The starting design was a 77-residue, three-helix minibinder against a Nif11 domain-containing protein from Candidatus Nomurabacteria. All structures were modelled, and their effects on binding were computed rather than measured.

Target sequence: MSIWEQIRRPSFGKPDRLSENSPIFQKYFLIMLRRTILEKKFPFYESYQRHSVEQAMKAGPEDDIEPLIAEVAEYEKKLKNKKSAELIKFAKEEGLELTDEEIQAAKNDAKDVLIHDPEL

Starting design: SDEDRLRAVRELAAELWGGSRPDRTASLRLDVALDVYDEELAEARANGASPEELAELRREALETADEIIADWRAAQQ

The binder's second helix lay along the target, with Leu28, Val32 and Val36 against a largely hydrophobic surface that included the target's Trp4, Ile7, Tyr28, Ile31 and Met32. The binder's Asp31, Asp35, Asp38 and Glu39 paired with nearby lysines and arginines. Its third helix met the target's Trp4 and Arg8, while Trp17 on its first helix touched the target's Met32 and Arg35.

## Design 1

With p.Ala33Val applied to the binder, predicted binding fell sharply. Both side chains only grazed the target's Trp4 and Ile7, but the binder shifted. Its Leu57 reached the target's Trp4, and its Glu60 lost a salt bridge to the target's Arg8. Valine's extra bulk may have been hard to accommodate in the second helix.

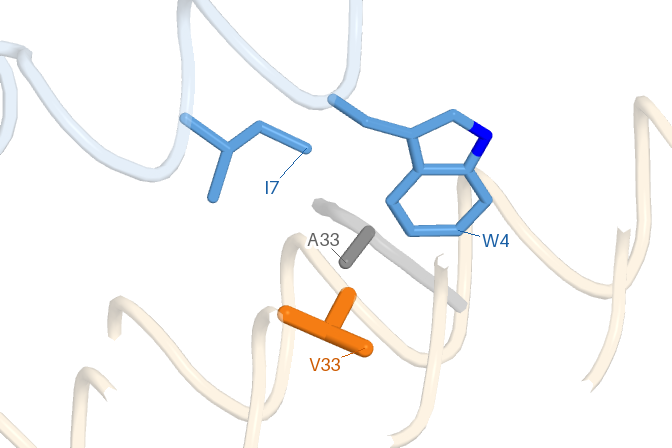
Mutation p.Ala33Val beside Trp4 and Ile7, with the old side chain gray, the new one orange and target residues blue. In every panel, a dashed line is a polar contact in that particular model; a bond that most other predictions lack is treated as absent in the text.

## Design 2

Following p.Leu28Ala, p.Val32Ala, p.Tyr37His and p.Glu39Leu, the target was predicted to be bound far worse than by the working design, still the starting sequence. No reliable pose emerged. The set reduced hydrophobic cover of the target's Tyr28, altered a neighbour of its Trp4 and removed a charge partner of its Lys27, any of which could have mattered.

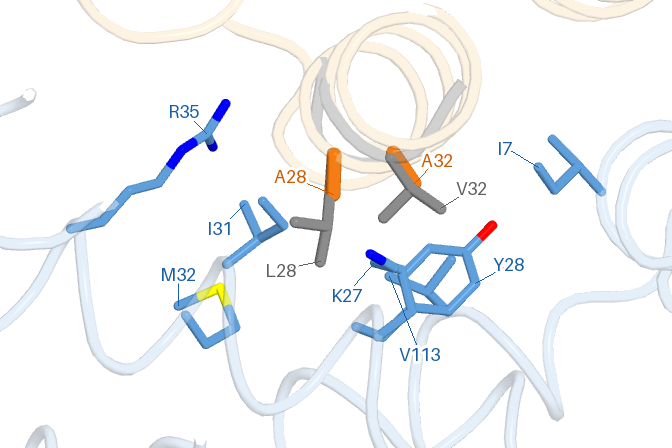
Mutations p.Leu28Ala and p.Val32Ala laid onto the earlier pose, near the target's Ile7, Tyr28, Ile31 and Met32.

## Design 3

The variant with p.Glu15Phe, p.Leu28Phe, p.Arg29Leu and p.Glu60Arg showed a large loss in computed affinity and could not be placed with confidence. The binder's Arg29 had hydrogen-bonded to the backbone of the target's Ile7 and Arg8, which a leucine side chain cannot do. Reversing the binder's charge at position 60 also removed a partner for that arginine.

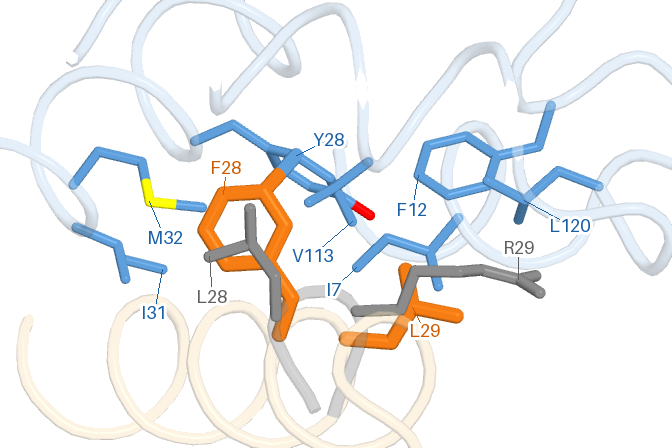
Mutations p.Leu28Phe and p.Arg29Leu near the target's Ile7, Tyr28, Ile31 and Val113.

## Design 4

The p.Arg29Tyr, p.Glu60Thr, p.Thr64Glu and p.Ile68Trp variant seemed, in the prediction, to bind much less strongly than the working design. Its placement was uncertain. All the replaced residues had faced the target's Trp4–Arg8 stretch, so lost polar contacts or crowding there were plausible causes.

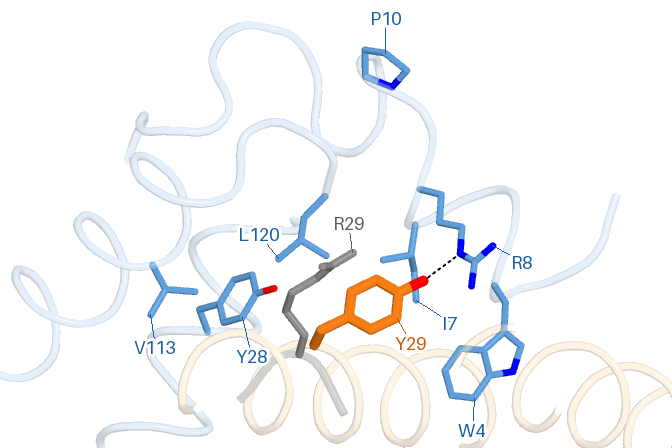
Mutation p.Arg29Tyr near the target's Ile7, Arg8, Pro10 and Tyr28.

## Design 5

Were p.Asp38Thr adopted, the target was expected to be held much more weakly. The aspartate had formed a salt bridge with the target's Lys80, which the neutral threonine hardly reached. The binder moved, and its Trp17 left the target's Met32 and Arg35, suggesting that this charge pair helped position the whole interface.

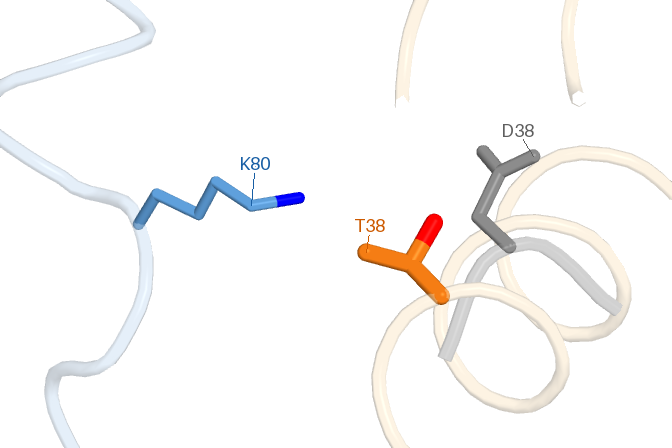
Mutation p.Asp38Thr beside the target's Lys80.

## Design 6

When p.Arg24Gln, p.Leu28Tyr, p.Leu57Val and p.Ala61Thr were applied, modelled binding dropped steeply, leaving no dependable pose. The binder's Leu28 had been the best connected of these residues, nestled among the target's Tyr28, Ile31, Met32 and Val113. A larger, more polar tyrosine may have fitted poorly, though it was not tested alone.

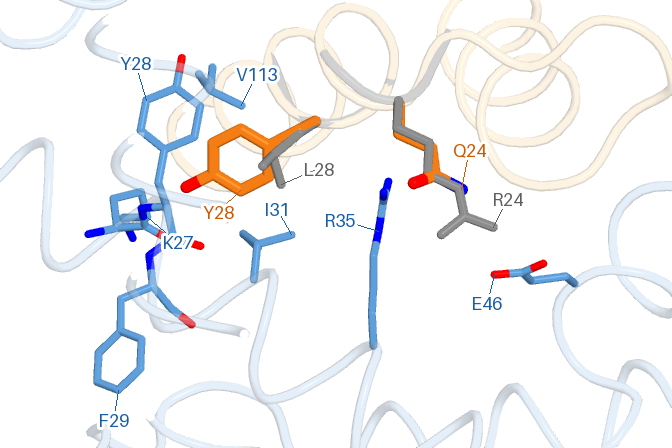
Mutations p.Leu28Tyr and p.Arg24Gln laid onto the earlier pose, near the target's Tyr28, Ile31, Arg35 and Val113.

## Design 7

After p.Val32Asp, predicted binding was far worse than for the working design, and the complex could not be modelled with confidence. The valine had rested against the target's Ile7, Lys27 and Tyr28. Burying a carboxylate on this mostly nonpolar surface probably cost too much in lost hydration, even with a lysine nearby.

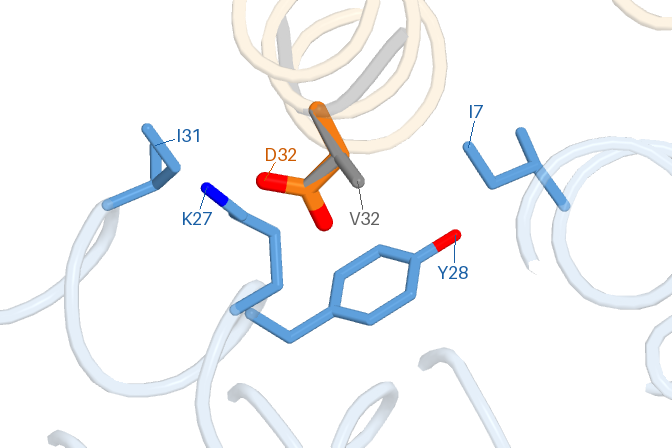
Mutation p.Val32Asp laid onto the earlier pose, among the target's Ile7, Lys27, Tyr28 and Ile31.

## Design 8

Combining p.Thr25Ile, p.Ser27Thr, p.Val32Ile and p.Asp38Thr gave a large loss in predicted affinity and no trustworthy pose. The set altered the binder's hydrogen bond partner for the target's Arg35 and enlarged a central hydrophobic residue. Since p.Asp38Thr had been costly alone, little could be inferred about the other mutations.

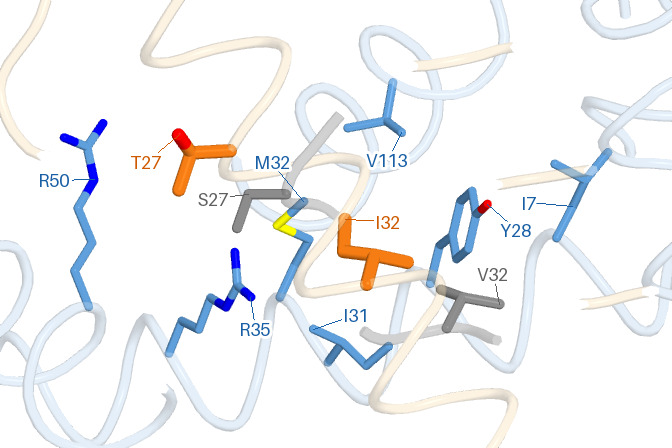
Mutations p.Val32Ile and p.Ser27Thr near the target's Ile7, Tyr28, Ile31 and Arg35.

## Design 9

The p.Thr25His variant appeared in the model to bind more strongly than the working design. Threonine had only brushed the target's Val113 and His116. Histidine hydrogen-bonded to the target's Asp112 and lay against both that residue and Val113, so its reach and polar ring apparently suited this mixed surface. The backbone at binder positions 15 and 18 also gained hydrogen bonds to the target's Gln49 and Arg50, respectively. This became the working design.

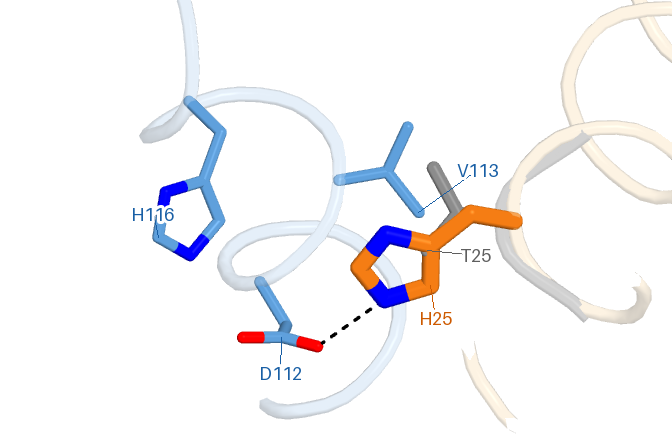
Mutation p.Thr25His beside the target's Asp112, Val113 and His116.

## Design 10

Had p.Leu28Phe, p.Val32Tyr, p.Asp38Gln and p.Glu67Tyr been adopted, the predicted hold on the target would have been much weaker. No convincing pose was found. Aromatic rings may have crowded the surface around the target's Tyr28 and Ile31, and the acids that had paired with its Lys80 and Arg8 were replaced as well.

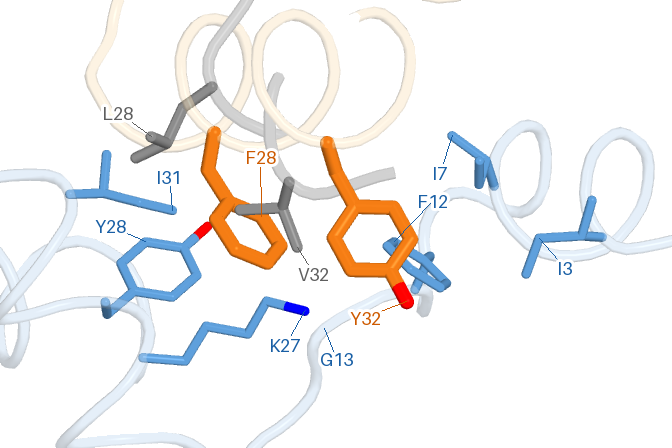
Mutations p.Leu28Phe and p.Val32Tyr near the target's Ile7, Lys27, Tyr28 and Ile31.

## Design 11

With p.Ala14Arg, p.Leu28Phe, p.Glu40Asp and p.Glu67Gly in place, computed binding went down heavily and the pose was unresolved. The binder's Ala14 had touched the target's Gln49, and its Glu40 had hydrogen-bonded to the target's Trp4. Glycine removed a salt bridge to the target's Arg8 and may have loosened the binder's third helix. Phenylalanine at position 28 again accompanied a loss without being isolated.

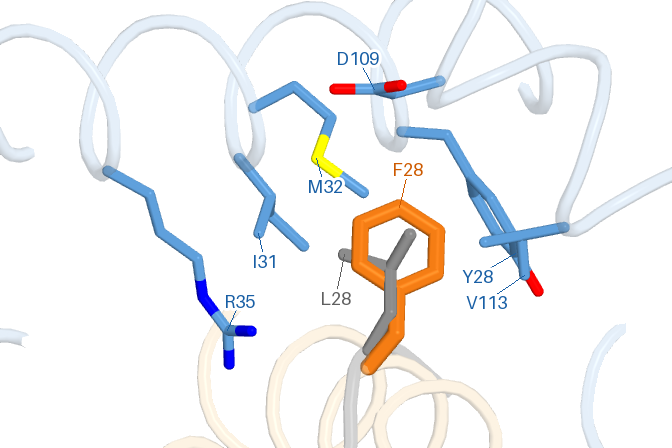
Mutation p.Leu28Phe among the target's Tyr28, Ile31, Met32 and Val113.

## Design 12

Following p.Asp4Glu, p.Glu11Leu, p.Glu15Tyr and p.Ala61Leu, the target was predicted to be bound better than by the working design. The binder's Leu11 met the target's Val53 and Ala56, where glutamate had made no stable contact. Its Tyr15 also settled against that valine, replacing a backbone hydrogen bond to the target's Gln49.

The binder's Leu61 kept contact with the target's Trp4, and its Glu4 skimmed the target's Pro61. Its Arg7 gained a hydrogen bond to the backbone of the target's Ala56, while its Gly18 lost the one to the target's Arg50. New hydrophobic cover from the first helix was a likely explanation, although no mutation was isolated. All four were carried forward into the working design.

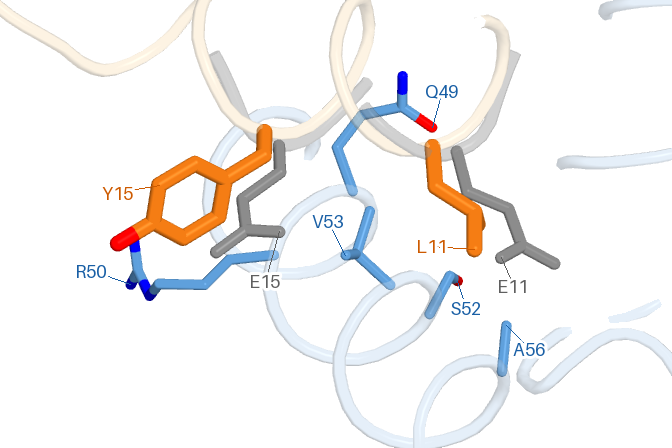
Mutations p.Glu15Tyr and p.Glu11Leu near the target's Gln49, Val53 and Ala56.

## Design 13

The variant carrying p.Arg21Ala, p.Arg29Lys, p.Glu40Arg and p.Ile68Lys lost predicted affinity. Alanine gave up a salt bridge to the target's Asp112, and the binder's Arg40 lacked glutamate's hydrogen bond to the target's Trp4. Lysine at position 29 did not reproduce arginine's bonds to the backbone of the target's Ile7 and Arg8. The binder's Lys68 reached that backbone at Ile7, apparently without making up for the losses.

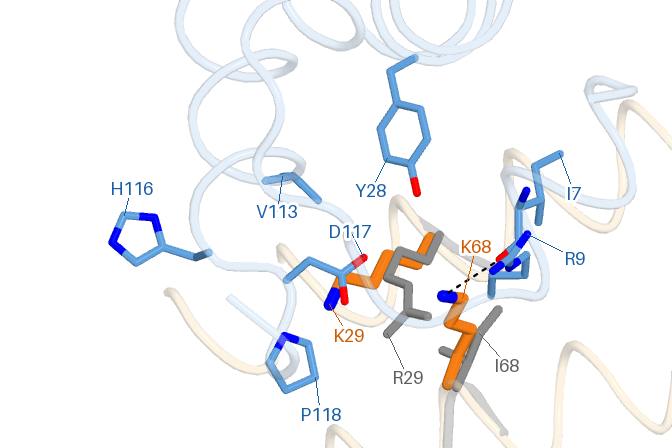
Mutations p.Arg29Lys and p.Ile68Lys near the target's Ile7, Tyr28 and Val113.

## Design 14

The p.Glu4Asp, p.His25Tyr, p.Leu61Ile and p.Asp71Glu variant was modelled as binding less strongly than the working design. Tyrosine covered the same residues as histidine but lacked its hydrogen bond to the target's Asp112. The binder's Ile61 and Glu71 kept their positions' contacts, while its Arg7 and Leu11 let go of the target's Ala56. Either the missing bond or the looser first helix could have contributed.

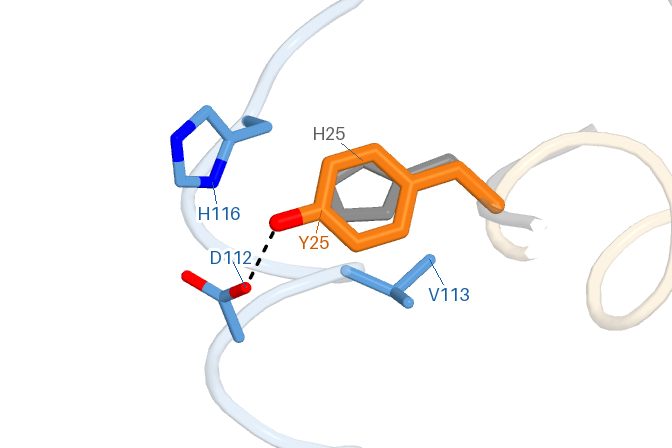
Mutation p.His25Tyr beside the target's Asp112, Val113 and His116.

## Design 15

Were p.Leu11Met, p.Tyr15Met, p.Glu39Asp and p.Glu60Tyr taken up, the target was expected to be held more weakly. The binder's Met15 still touched the target's Val53, but its Met11 made no lasting contact. Its shorter Asp39 kept the target's Lys27 and lost Lys83. The binder's Tyr60 lay against the target's Trp4 and Arg8, and its Glu63 took over the salt bridge to that arginine. These replacements seemed insufficient to offset the losses.

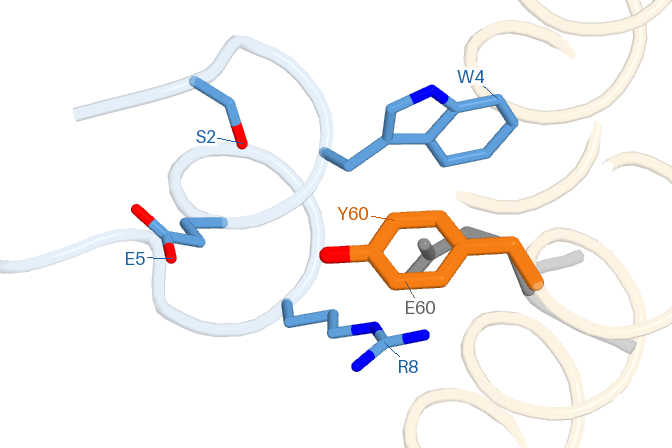
Mutation p.Glu60Tyr beside the target's Trp4 and Arg8.

## Design 16

When p.Asp35Glu was applied, predicted binding went down. Aspartate had paired with the target's Lys27, Arg34 and Lys80, whereas glutamate kept the latter two and lost Lys27. With the charge unchanged, the extra methylene probably placed the carboxylate less well within this basic cluster.

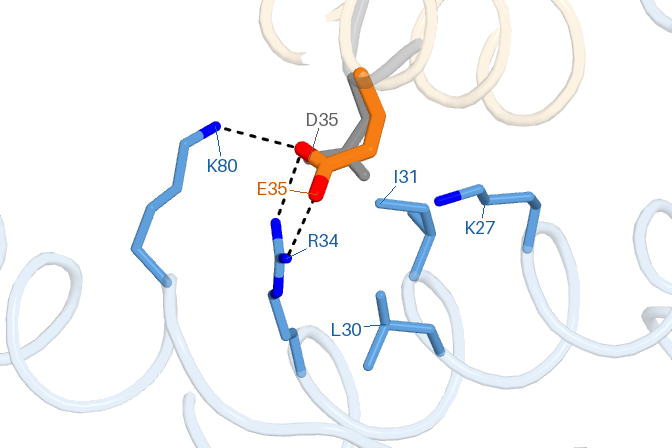
Mutation p.Asp35Glu among the target's Lys27, Ile31, Arg34 and Lys80.

## Design 17

After p.Arg7Lys, p.Val32Ile, p.Glu40Arg and p.Glu60Arg, computed binding was far worse than for the working design. The new basic residues all lacked stable contacts, giving up links to the target's Ala56, Trp4 and Arg8. The binder's Ile32 missed the target's Ile7, and its His25 parted from the target's Asp112. Charge reversal near the target's Arg8 was one plausible cause among several.

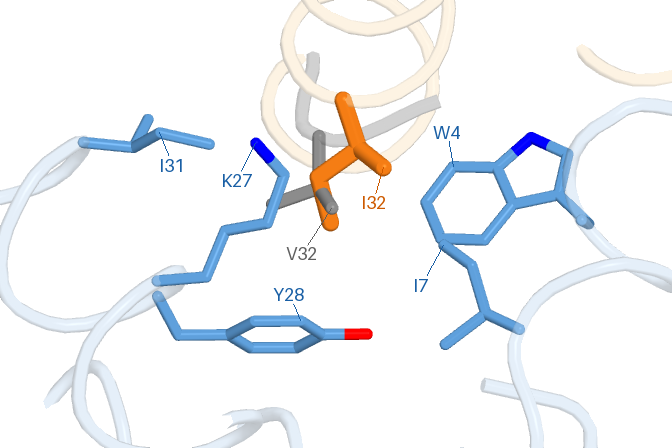
Mutation p.Val32Ile near the target's Ile7, Lys27, Tyr28 and Ile31.

## Design 18

Together, p.Leu28Met, p.Asp31Glu, p.Thr64Ala and p.Ile68Arg produced a large loss in predicted affinity. The binder's Met28 and Glu31 retained their predecessors' partners, but its Ala64 no longer touched the target's Ile7 or Arg8. Its Arg68 sat close to that same arginine. Repulsion and lost packing there may have driven the accompanying shift in pose.

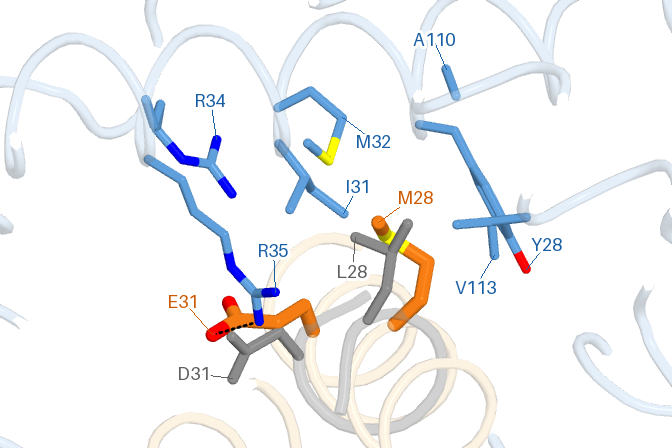
Mutations p.Leu28Met and p.Asp31Glu near the target's Tyr28, Ile31, Met32 and Arg35.

## Design 19

The p.Leu28Ala variant seemed, by prediction, to bind less strongly than the working design. Alanine still touched the target's Tyr28 and Val113 but could not reach Ile31 or Met32, and the binder's Trp17 also lost that methionine. Leucine probably filled space that helped seat its neighbours.

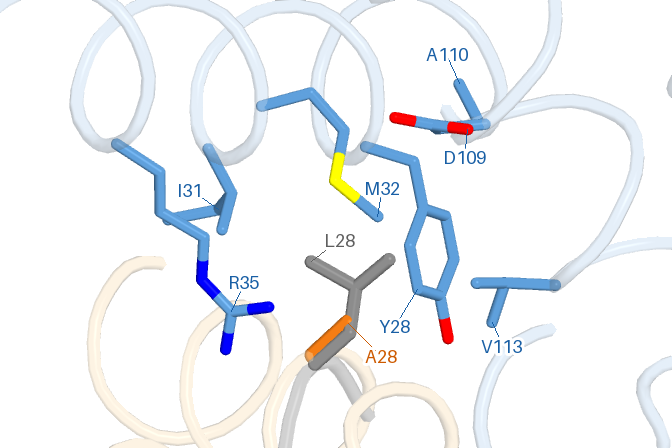
Mutation p.Leu28Ala among the target's Tyr28, Ile31, Met32 and Val113.

## The final design

Design 12 was the best overall, carrying p.Asp4Glu, p.Glu11Leu, p.Glu15Tyr, p.Thr25His and p.Ala61Leu. It was predicted to bind better than the starting design, and its interface was modelled with confidence.

Final design: SDEERLRAVRLLAAYLWGGSRPDRHASLRLDVALDVYDEELAEARANGASPEELAELRRELLETADEIIADWRAAQQ

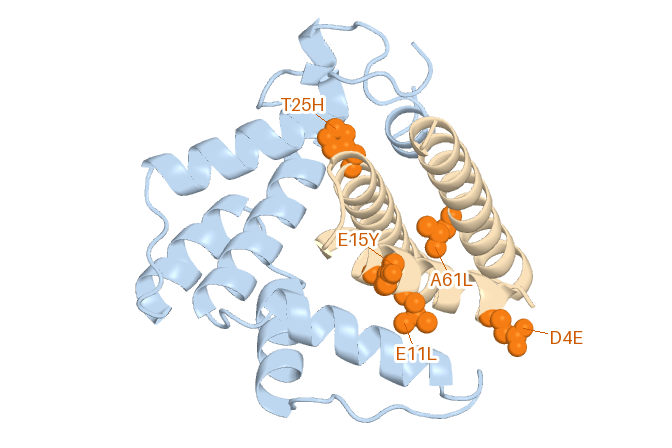
The final complex, with the target pale blue, the binder pale orange and side chains that differ from the start as orange spheres.

## What the target wanted

The predictions favored a hydrophobic centre on the binder's second helix, with Leu28 and Val32 covering the target's Tyr28 and Ile31, and a small Ala33 alongside. Acids were preferred beside it: the binder's Asp35 for the target's Lys27, Arg34 and Lys80, and its Asp38 for Lys80. The binder's His25 suited the target's Asp112 and Val113. Each of these positions was tested by a single mutation.

Combined mutations gave less certain support to the binder's Leu11 and Tyr15 over the target's Val53, and to its Arg29 against the target's backbone. The same held for the binder's Glu40, Glu60, Thr64 and Glu67 around the target's Trp4 and Arg8.

In the binder, the predictions argued against shrinking Leu28, putting an acid at position 32, enlarging Ala33, lengthening Asp35 or neutralizing Asp38. More tentatively, they disfavored aromatic rings at positions 28 and 32, and added positive charge facing the target's Trp4 and Arg8.